# Designing a nanobody against an archaeal arginase family protein

Target, an arginase family protein from Archaea: MQIIRVRLVSSEETKGCEKAPVEIIRKLKSIEGNEKRKLLEFGRMNLEEIHVDLKKKEEANYLVFKNSQEIFEKNFKSFFIGGDHSISYSILKAFNKVEKVPLLVIFDAHVDCISCDKLEERGWLRKLVEEGFSEKRVILISSRNFIEEEISFLKKLGIRVFGPDVLQEDLEGVCDLVMERARLSTGFYISIDIDCVDPAHAPGSVYLEPGGLSSRDLIYLIKRLSLLENFRGADIVNINPDKDVNEMTVKLGAKLLSEML

Starting nanobody, numbered sequentially along its chain: QVQLQESGGGLVQAGGSLRLSCAASGSSSTPNAMGWYRQAPGKQREFVAISVRTVIDYAGSVKGRFTISRDNAKNTVYLQMNSLEPEDTAVYYCNVEVQGKQYWGQGTQVTVSA

Predicted structure:
């Protein structure tokens, strides 16, 4: 079981997120057991970092891609701690090369489908899909803030979005459905932008989008998904310790990780 | 042991319609999830439609043309396929989940001619 720090940010808005991996690991050390009553034994976890130079973004992204490919080839489950959501582009590019029939499940207040000249955290999914990750293998959950460009892109490609209304109406039904889709992949990956959670539960988010998931509902979803035999790993991104309140968001990041281990 | 019986496949011209059905037998429990998948020659199996609790979902390529429905009294799922295109040609598989266990039908051939 691998835990990998990726201290990379792509924009001024996400500056500070590169501090999250250290803070999240610090909080993870204090968690002895999870809700499944599994002892975590932090001292036996394999901790690594993909060392990047923030002044050399293209090289940094290439390193994330190459190291992630090697990590997926050597490890059944791998957990990445960002950074901002731009890291998921390189990680999922690598996952796509390793996994025969991948599924990507994204928890995000946004859809990250803005057209950008360079890789940025609000455009990473669009870039990934345009470069060959099948749109049929992407599921977005909790997305609730869009611009017209993104709506058009999602609608044109038919990318699945489970928004707040259906989550409120039947959370268990959405979970069961996503689990059925995931079971039929050869391996699936969960990307967690912490802003999928309501700001009242995750104040240290980069973007404070009202009407998000409770921390309880997010934990429910990722616990169930992580029980599947073909779960290959996850990332947690867009936690900014500089914007946090009483370490609530950093602690939530550590809690989420502990429930997927 | 749950057994699945699929029916309704066949040959149809482009623009036509077919209705697939799949009955689940041998279970005392109502299936939690019932759905349809398809596999075209030389391609990987792909998702088509699923019904779980109150939630229904479709692949983007069939949305608006295909309709999934269930009759829980008969433990049967249906796929109404309208405005069929040659690209819809595939073996269609029923999939159900009962008490956490997955079951697959043998598949039914759907062929859409130009």
């Amino acid at each position: 079981m691998q835990i990998i720090r990726v201290r990379l940010v792509s924009s001024e808005e996400t500056k500070g997120c590169e501090k999250a991996p250290v803070e999240i690991i610090r909080k993870l050390k204090s968690i002895e057991g999870n809700e499944k009553r599994k002892l975590l034994e932090f001292g036996r976890m394999n901790l690594e970092e993909i060392h990047v130079d923030l002044k050399k973004k293209e090289e940094a992204n290439y390193l994330v891609f190459k190291n992630s490919q090697e990590i997926f080839e050597k490890n059944f489950k791998s957990f990445f701690i960002g950074g901002d959501h731009s890291i998921s582009y390189s990680i999922l590019k690598a996952f796509n090369k390793v996994e025969k029939v991948p599924l990507l499940v994204i928890f995000d207040a946004h859809v990250d489908c803005i057209s950008c000249d360079k890789l940025e955290e609000r455009g990473w999914l669009r870039k990934l899909v345009e470069e060959g990750f099948s749109e049929k293998r992407v599921i977005l959950i909790s997305s609730r803030n869009f611009i017209e460009e993104e709506i058009s892109f999602l609608k044109k490609l038919g990318i699945r979005v489970f928004g707040p209304d259906v989550l409120q109406e039947d959370l268990e039904g959405v979970c069961d459905l996503v689990m059925e889709r995931a079971r039929l992949s050869t391996g699936f990956y969960i990307s967690i932008d912490i802003d999928c959670v309501d700001p009242a539960h995750a104040p240290g988010s980069v973007y404070l989008e009202p009407g998000g998931l409770s921390s309880r509902d997010l934990i429910y979803l990722i616990k169930r998904l992580s029980l599947l035999e073909n779960f290959r790993g996850a990332d947690i991104v867009n936690i900014n310790p500089d914007k946090d309140v009483n370490e609530m968001t950093v602690k939530l990041g550590a809690k989420l990780l502990s429930e997927m281990l | 042991q749950v057994q699945l019986q699929e029916s309704g496949g066949g040959l149809v011209q482009a623009g036509g319609s077919l209705r697939l059905s799949c009955a689940a037998s041998g279970s005392s429990s109502t299936p939690n999830a019932m759905g349809w998948y398809r596999q075209a020659p030389g391609k990987q199996r792909e998702f088509v439609a699923i019904s779980v609790r109150t939630v229904i979902d479709y692949a983007g390529s069939v949305k608006g043309r295909f309709t999934i429905s269930r009759d829980n009294a008969k433990n049967t799922v249906y796929l109404q396929m309208n405005s069929l295109e040659p690209e819809d040609t595939a073996v269609y598989y029923c999939n159900v989940e009962v008490q956490g266990k997955q079951y697959w039908g043998q598949g039914t051939q759907v062929t859409v001619s130009a």

Every structure and binding outcome here is a computational prediction, not a measurement.

## 1. N32S, T54N and V55T

The binder's Asn32 (CDR1) and Thr54 (CDR2) hydrogen-bond to target Asp176 and Asp170, respectively. Its Val55 nestles among target Val166, Asp170, Gly173, Val174 and Leu177. What happens to binding with these edits?

Result: Predicted binding gets much weaker, and no reliable pose emerges. A hydroxyl may suit Val55's largely nonpolar pocket poorly, but the edits cannot be separated.

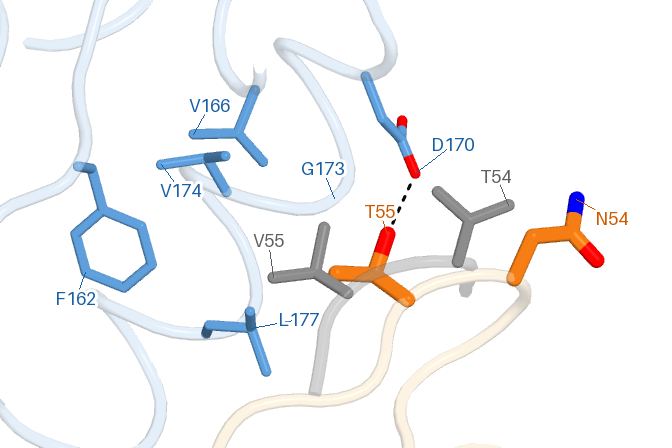
V55T and T54N near target Val166, Asp170 and Leu177, with old side chains gray, new ones orange and target residues blue. Here and below, any dashes link polar atoms that lie close in one sampled model; only those that persist from model to model count as bonds in the text.

## 2. V52E

The binder's Val52 (CDR2) rests against target Asp176 and Leu177. True or false: with V52E, it binds less well than the running best.

Result: True, predicted binding is far worse, with no dependable pose. Glutamate probably pays for bringing negative charge beside an aspartate and a hydrophobic leucine.

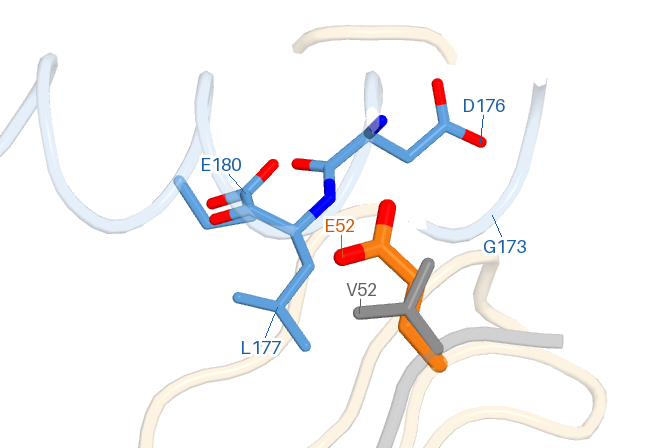
V52E, overlaid on the earlier pose, near target Asp176, Leu177 and Glu180.

## 3. N32D and D57S

The binder's Asn32 hydrogen-bonds to target Asp176. Its Asp57 (CDR2) touches target Leu177 and forms salt bridges with Arg160 and Arg181. Is there any binding benefit from these edits?

Result: None. The pair is a large predicted liability and leaves the pose uncertain. Serine cannot form those salt bridges, and the new aspartate may repel target Asp176; either could be responsible.

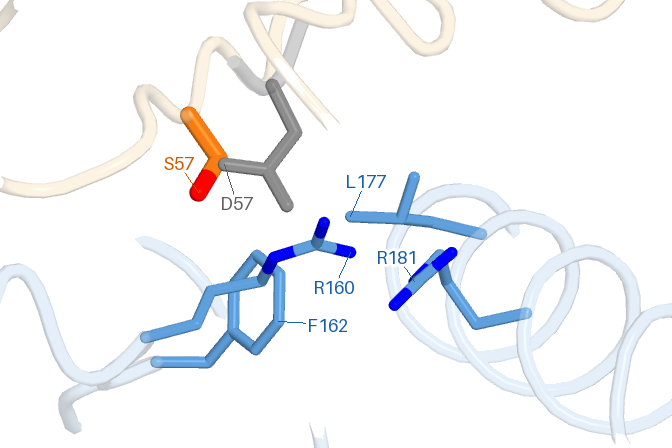
D57S near target Arg160, Leu177 and Arg181.

## 4. V52I and Q102D

The binder's Val52 contacts target Asp176 and Leu177, while its Gln102 (CDR3) hydrogen-bonds to target Glu180 and leans on Arg183. Do these edits strengthen, weaken or preserve binding?

Result: They roughly preserve it, by this estimate, and are not kept. Ile52 retains valine's contacts. Asp102 forms a salt bridge with target Arg183 and touches Leu184, but lies near Glu180, so attraction and repulsion may cancel.

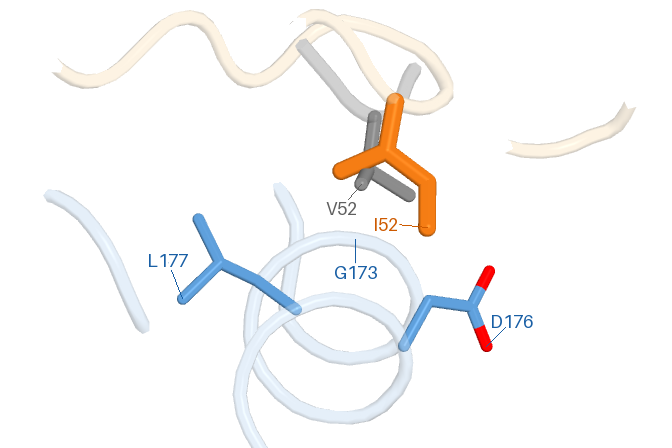
V52I near target Gly173, Asp176 and Leu177.

## 5. I50L

The binder's Ile50 (CDR2) lies against target Leu177 and Glu180. Assume I50L is introduced. Is binding predicted to drop?

Result: No, it is predicted to rise sharply, and this becomes the running best. Leu50 keeps both contacts and also reaches target Arg181. Branching farther from the backbone probably lets it fit this helical surface better.

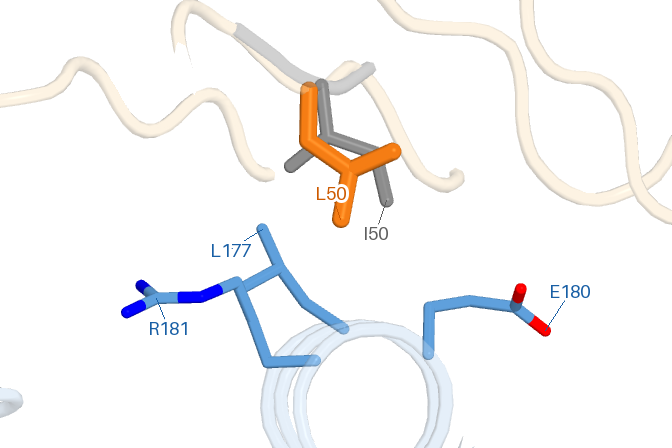
I50L near target Leu177, Glu180 and Arg181.

## 6. V52A, E97H, Q99N and Q102S

The binder's Val52 touches target Asp176 and Leu177. In CDR3, its Glu97 sits against the like-charged target Glu180, Gln102 hydrogen-bonds to that glutamate, and Gln99 has no steady partner. Is binding tightened or loosened?

Result: Tightened, in the prediction, and all four edits carry forward. His97 hydrogen-bonds to target Glu180 and Arg183, Ala52 retains valine's contacts, Ser102 only grazes the target and Asn99 stays free. The binder's Lys63 also no longer lies near target Arg160. Relief of charge repulsion is plausible, though no edit earns individual credit.

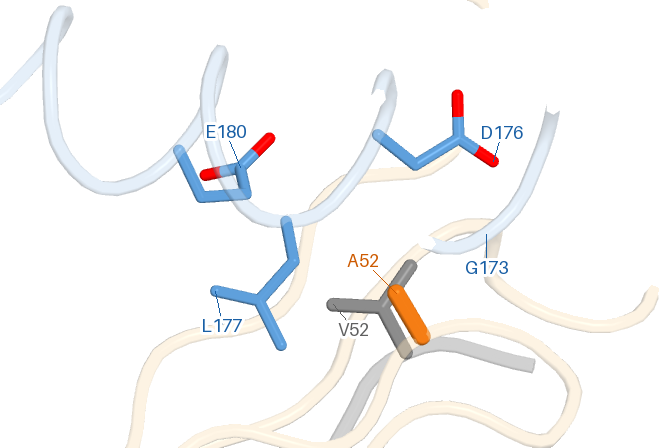
V52A near target Gly173, Asp176 and Leu177.

## 7. L50N, R53Y and H97F

The binder's Leu50 contacts target Leu177, Glu180 and Arg181. Its Arg53 (CDR2) forms salt bridges with target Asp170 and Glu172, and its His97 hydrogen-bonds to target Glu180 and Arg183. What happens to binding?

Result: Predicted binding gets weaker, so the edits are dropped. Asn50 hydrogen-bonds to target Glu180 but loses Arg181. Tyr53 trades the salt bridges for a hydrogen bond to target Asp176. Phe97 adds target Met179 and Leu228 but cannot hydrogen-bond. The new contacts apparently fail to repay those lost.

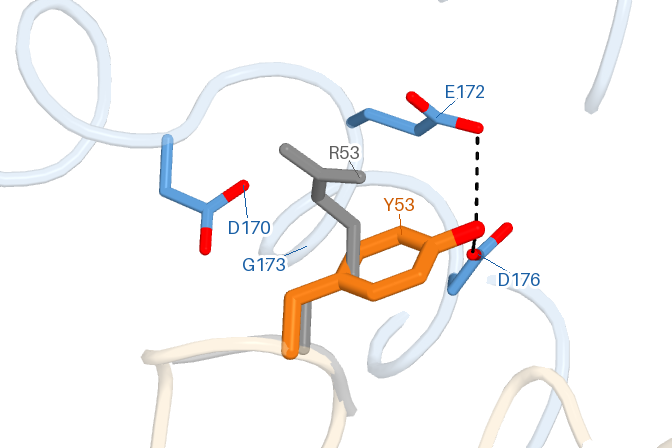
R53Y near target Asp170, Glu172 and Asp176.

## 8. N32Q and I56T

The binder's Asn32 now only brushes target Asp176, and its Ile56 (CDR2) makes a backbone hydrogen bond to target Arg160. True or false: with these edits, it binds less well than the running best.

Result: False; it is predicted to bind about as well, and the running best stands. Gln32 skims target Asp176 and Arg224. Thr56 keeps the backbone bond, which probably depends little on the side chain.

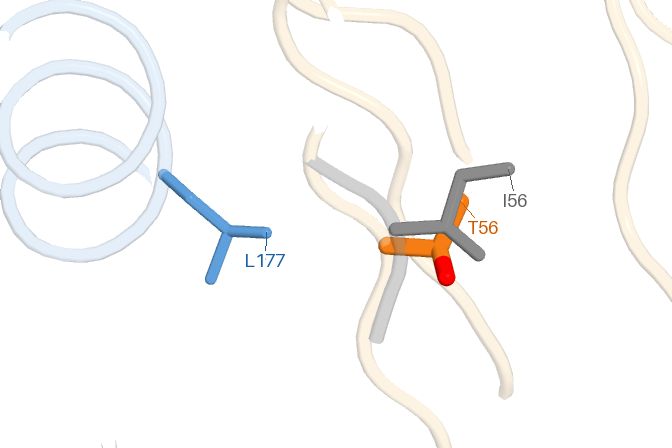
I56T with target Leu177.

## 9. R53K

The binder's Arg53 lies along target Asp170, Glu172 and Gly173, forming salt bridges with both acids. Is there any binding benefit from R53K?

Result: None. It is a predicted liability and is dropped. Lys53 keeps the charge but contacts only target Asp170, with a backbone hydrogen bond and no salt bridge. Elsewhere, the binder's Leu50 and Ala33 lose target Glu180, and its Glu46 loses target Lys136. This wider shift may explain the decline.

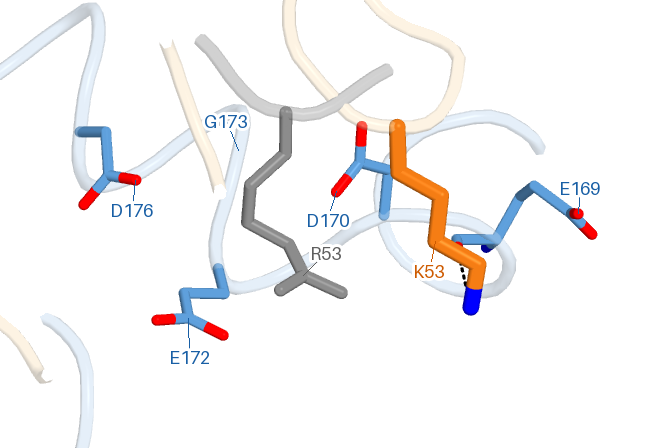
R53K near target Asp170, Glu172 and Gly173.

## 10. N32Q, I56T and N95G

The binder's Asn32 grazes target Asp176, its Ile56 backbone bonds to target Arg160, and its Asn95 (CDR3) grazes target Glu180. Do these edits strengthen, weaken or preserve binding?

Result: They strengthen it, by this estimate, and all three carry forward. Gln32 and Thr56 behave as in design 8, which points to N95G as the difference. Gly95 has no steady target contact, so contacts do not explain the gain; it may ease crowding or let CDR3 settle.

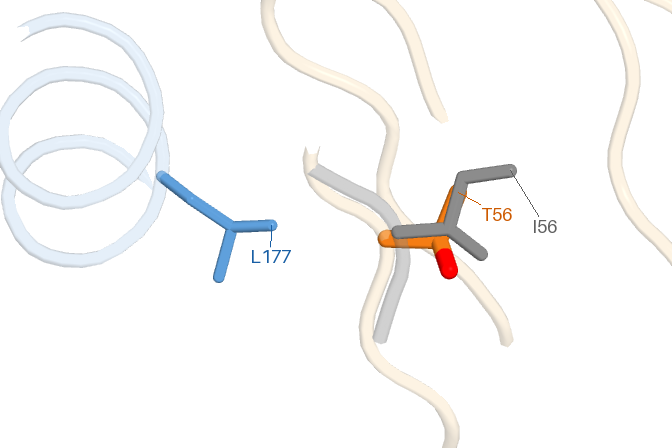
I56T alongside target Leu177.

## 11. R53G, V55I and D57N

The binder's Arg53 pairs with target Asp170 and Glu172, and its Asp57 with target Arg160 and Arg181. Its Val55 fills the pocket around target Val174, now including Phe162. With these edits, is binding predicted to drop?

Result: Yes, steeply, and no trustworthy pose is found. Isoleucine may overfill the pocket, and the other edits remove charged partners, but their shares are unknown.

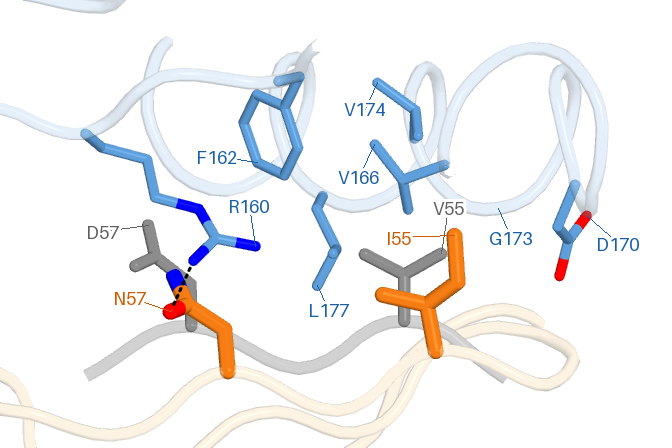
V55I and D57N near target Arg160, Phe162, Val174 and Leu177.

## 12. Q32M, L50N and H97E

The binder's Gln32 skims target Asp176 and Arg224, and its Leu50 contacts target Leu177 and Arg181. Its His97 touches target Glu180 and hydrogen-bonds to Arg183. Is binding tightened or loosened?

Result: Greatly loosened, in the prediction. Met32 stays peripheral. Asn50 again trades target Arg181 for a hydrogen bond to Glu180, while Glu97 forms a salt bridge with target Arg183 but loses Glu180. The binder's residues 55 to 57 also shed contacts, suggesting CDR2 sits less snugly.

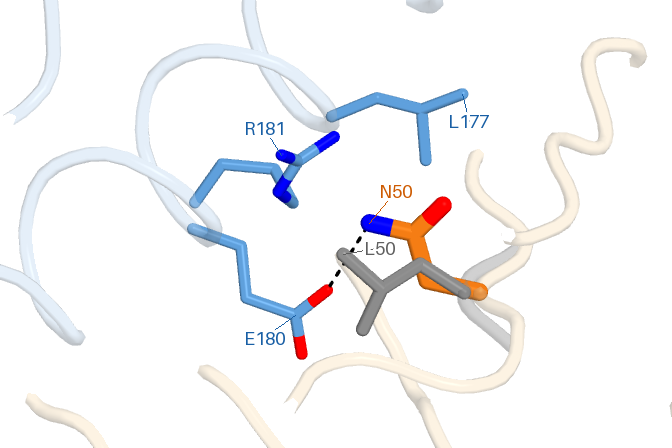
L50N near target Leu177, Glu180 and Arg181.

## 13. R53N, T56L and D57G

The binder's Arg53 pairs with target Asp170 and Glu172, its Thr56 backbone bonds to target Arg160, and its Asp57 bridges target Arg160 and Arg181. What happens to binding?

Result: Predicted binding gets much weaker, with no credible pose. Losing Asp57 is a suspect shared with designs 3 and 11, though it is not isolated.

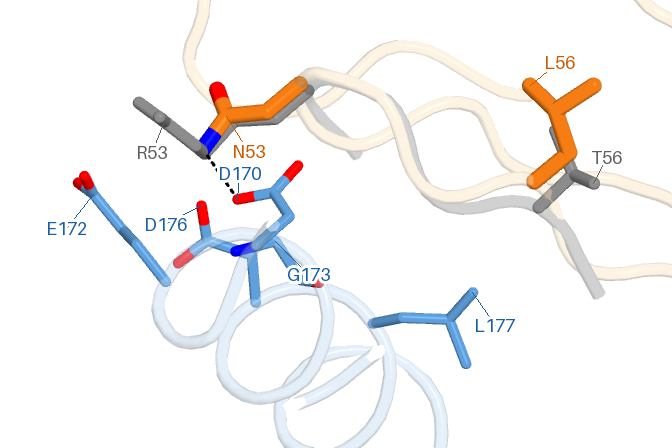
R53N and T56L near target Asp170, Glu172 and Leu177.

## 14. R53G and Y58T

The binder's Arg53 forms salt bridges with target Asp170 and Glu172, while its Tyr58 (CDR2) has no steady target contact. True or false: with these edits, it binds less well than the running best.

Result: False; it is predicted to bind better, and both edits carry forward. Gly53 only brushes target Asp170 and Thr58 has no steady partner, so contacts do not explain the gain. Glycine may relax the loop. The salt bridges appear dispensable here, shifting suspicion in design 11 toward V55I or D57N.

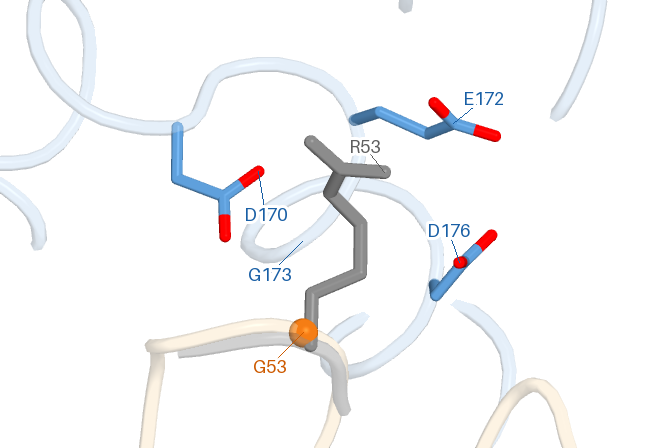
R53G near target Asp170, Glu172 and Gly173.

## 15. L50T, A52F, V55T and D57M

The binder's Leu50, Ala52, Val55 and Asp57 all touch target Leu177. Ala52 also lies against target Gly173 and Asp176, Val55 fills its pocket, and Asp57 bridges target Arg160 and Arg181. Is there any binding benefit from these edits?

Result: None. They are a large predicted liability, and the pose is unresolved. Added bulk at 52, polarity at 50 and 55, and lost charge at 57 could each contribute.

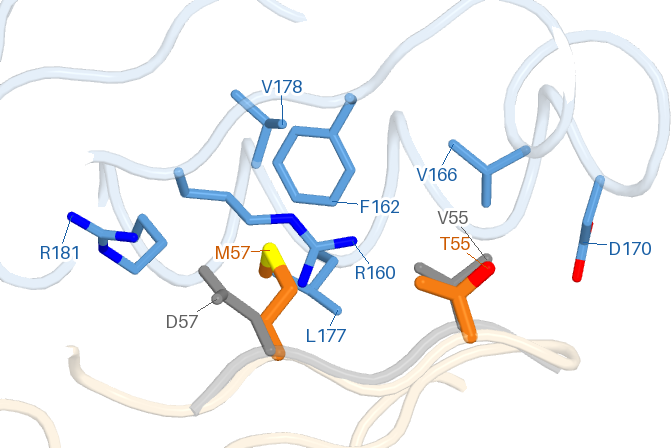
V55T and D57M, overlaid on the earlier pose, near target Arg160, Phe162, Leu177 and Arg181.

## The best design and what the target favors

Design 14 is the best overall, with a confidently modelled interface and far better predicted binding than the start. It carries N32Q, I50L, V52A, R53G, I56T, Y58T, N95G, E97H, Q99N and Q102S.

Final sequence: QVQLQESGGGLVQAGGSLRLSCAASGSSSTPQAMGWYRQAPGKQREFVALSAGTVTDTAGSVKGRFTISRDNAKNTVYLQMNSLEPEDTAVYYCGVHVNGKSYWGQGTQVTVSA

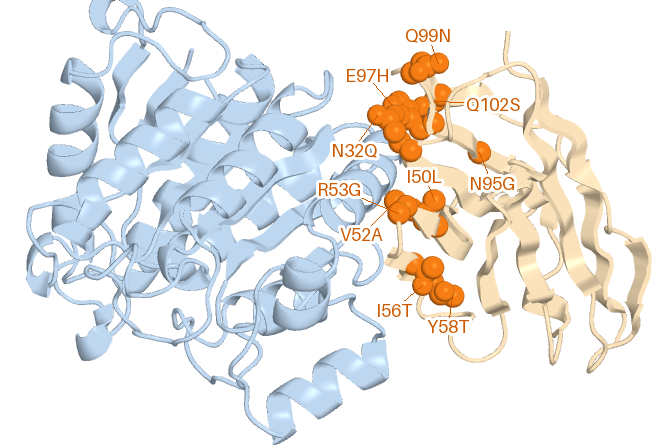
The final complex, with the target pale blue, the binder pale orange and changed side chains as orange spheres.

The predictions favor a CDR2 fitted closely around target Leu177: leucine at binder position 50, a modest nonpolar residue at 52 and valine at 55. The binder's Thr54 hydrogen-bonds to target Asp170, and its Asp57 pairs with target Arg160 and Arg181. Framework residues extend the interface, with Tyr37 and Phe47 against target Leu184 and Arg181, and Glu46 paired with target Lys136.

In CDR3, the predictions favor glycine at 95 and, less certainly, histidine at 97 between target Glu180 and Arg183. Position 53 can do without charge, at least as glycine alongside Thr58.

They disfavor glutamate at 52 and lysine at 53. Polar residues at 50 and any replacement of Val55 or Asp57 also accompany weaker predicted binding, though always alongside other edits.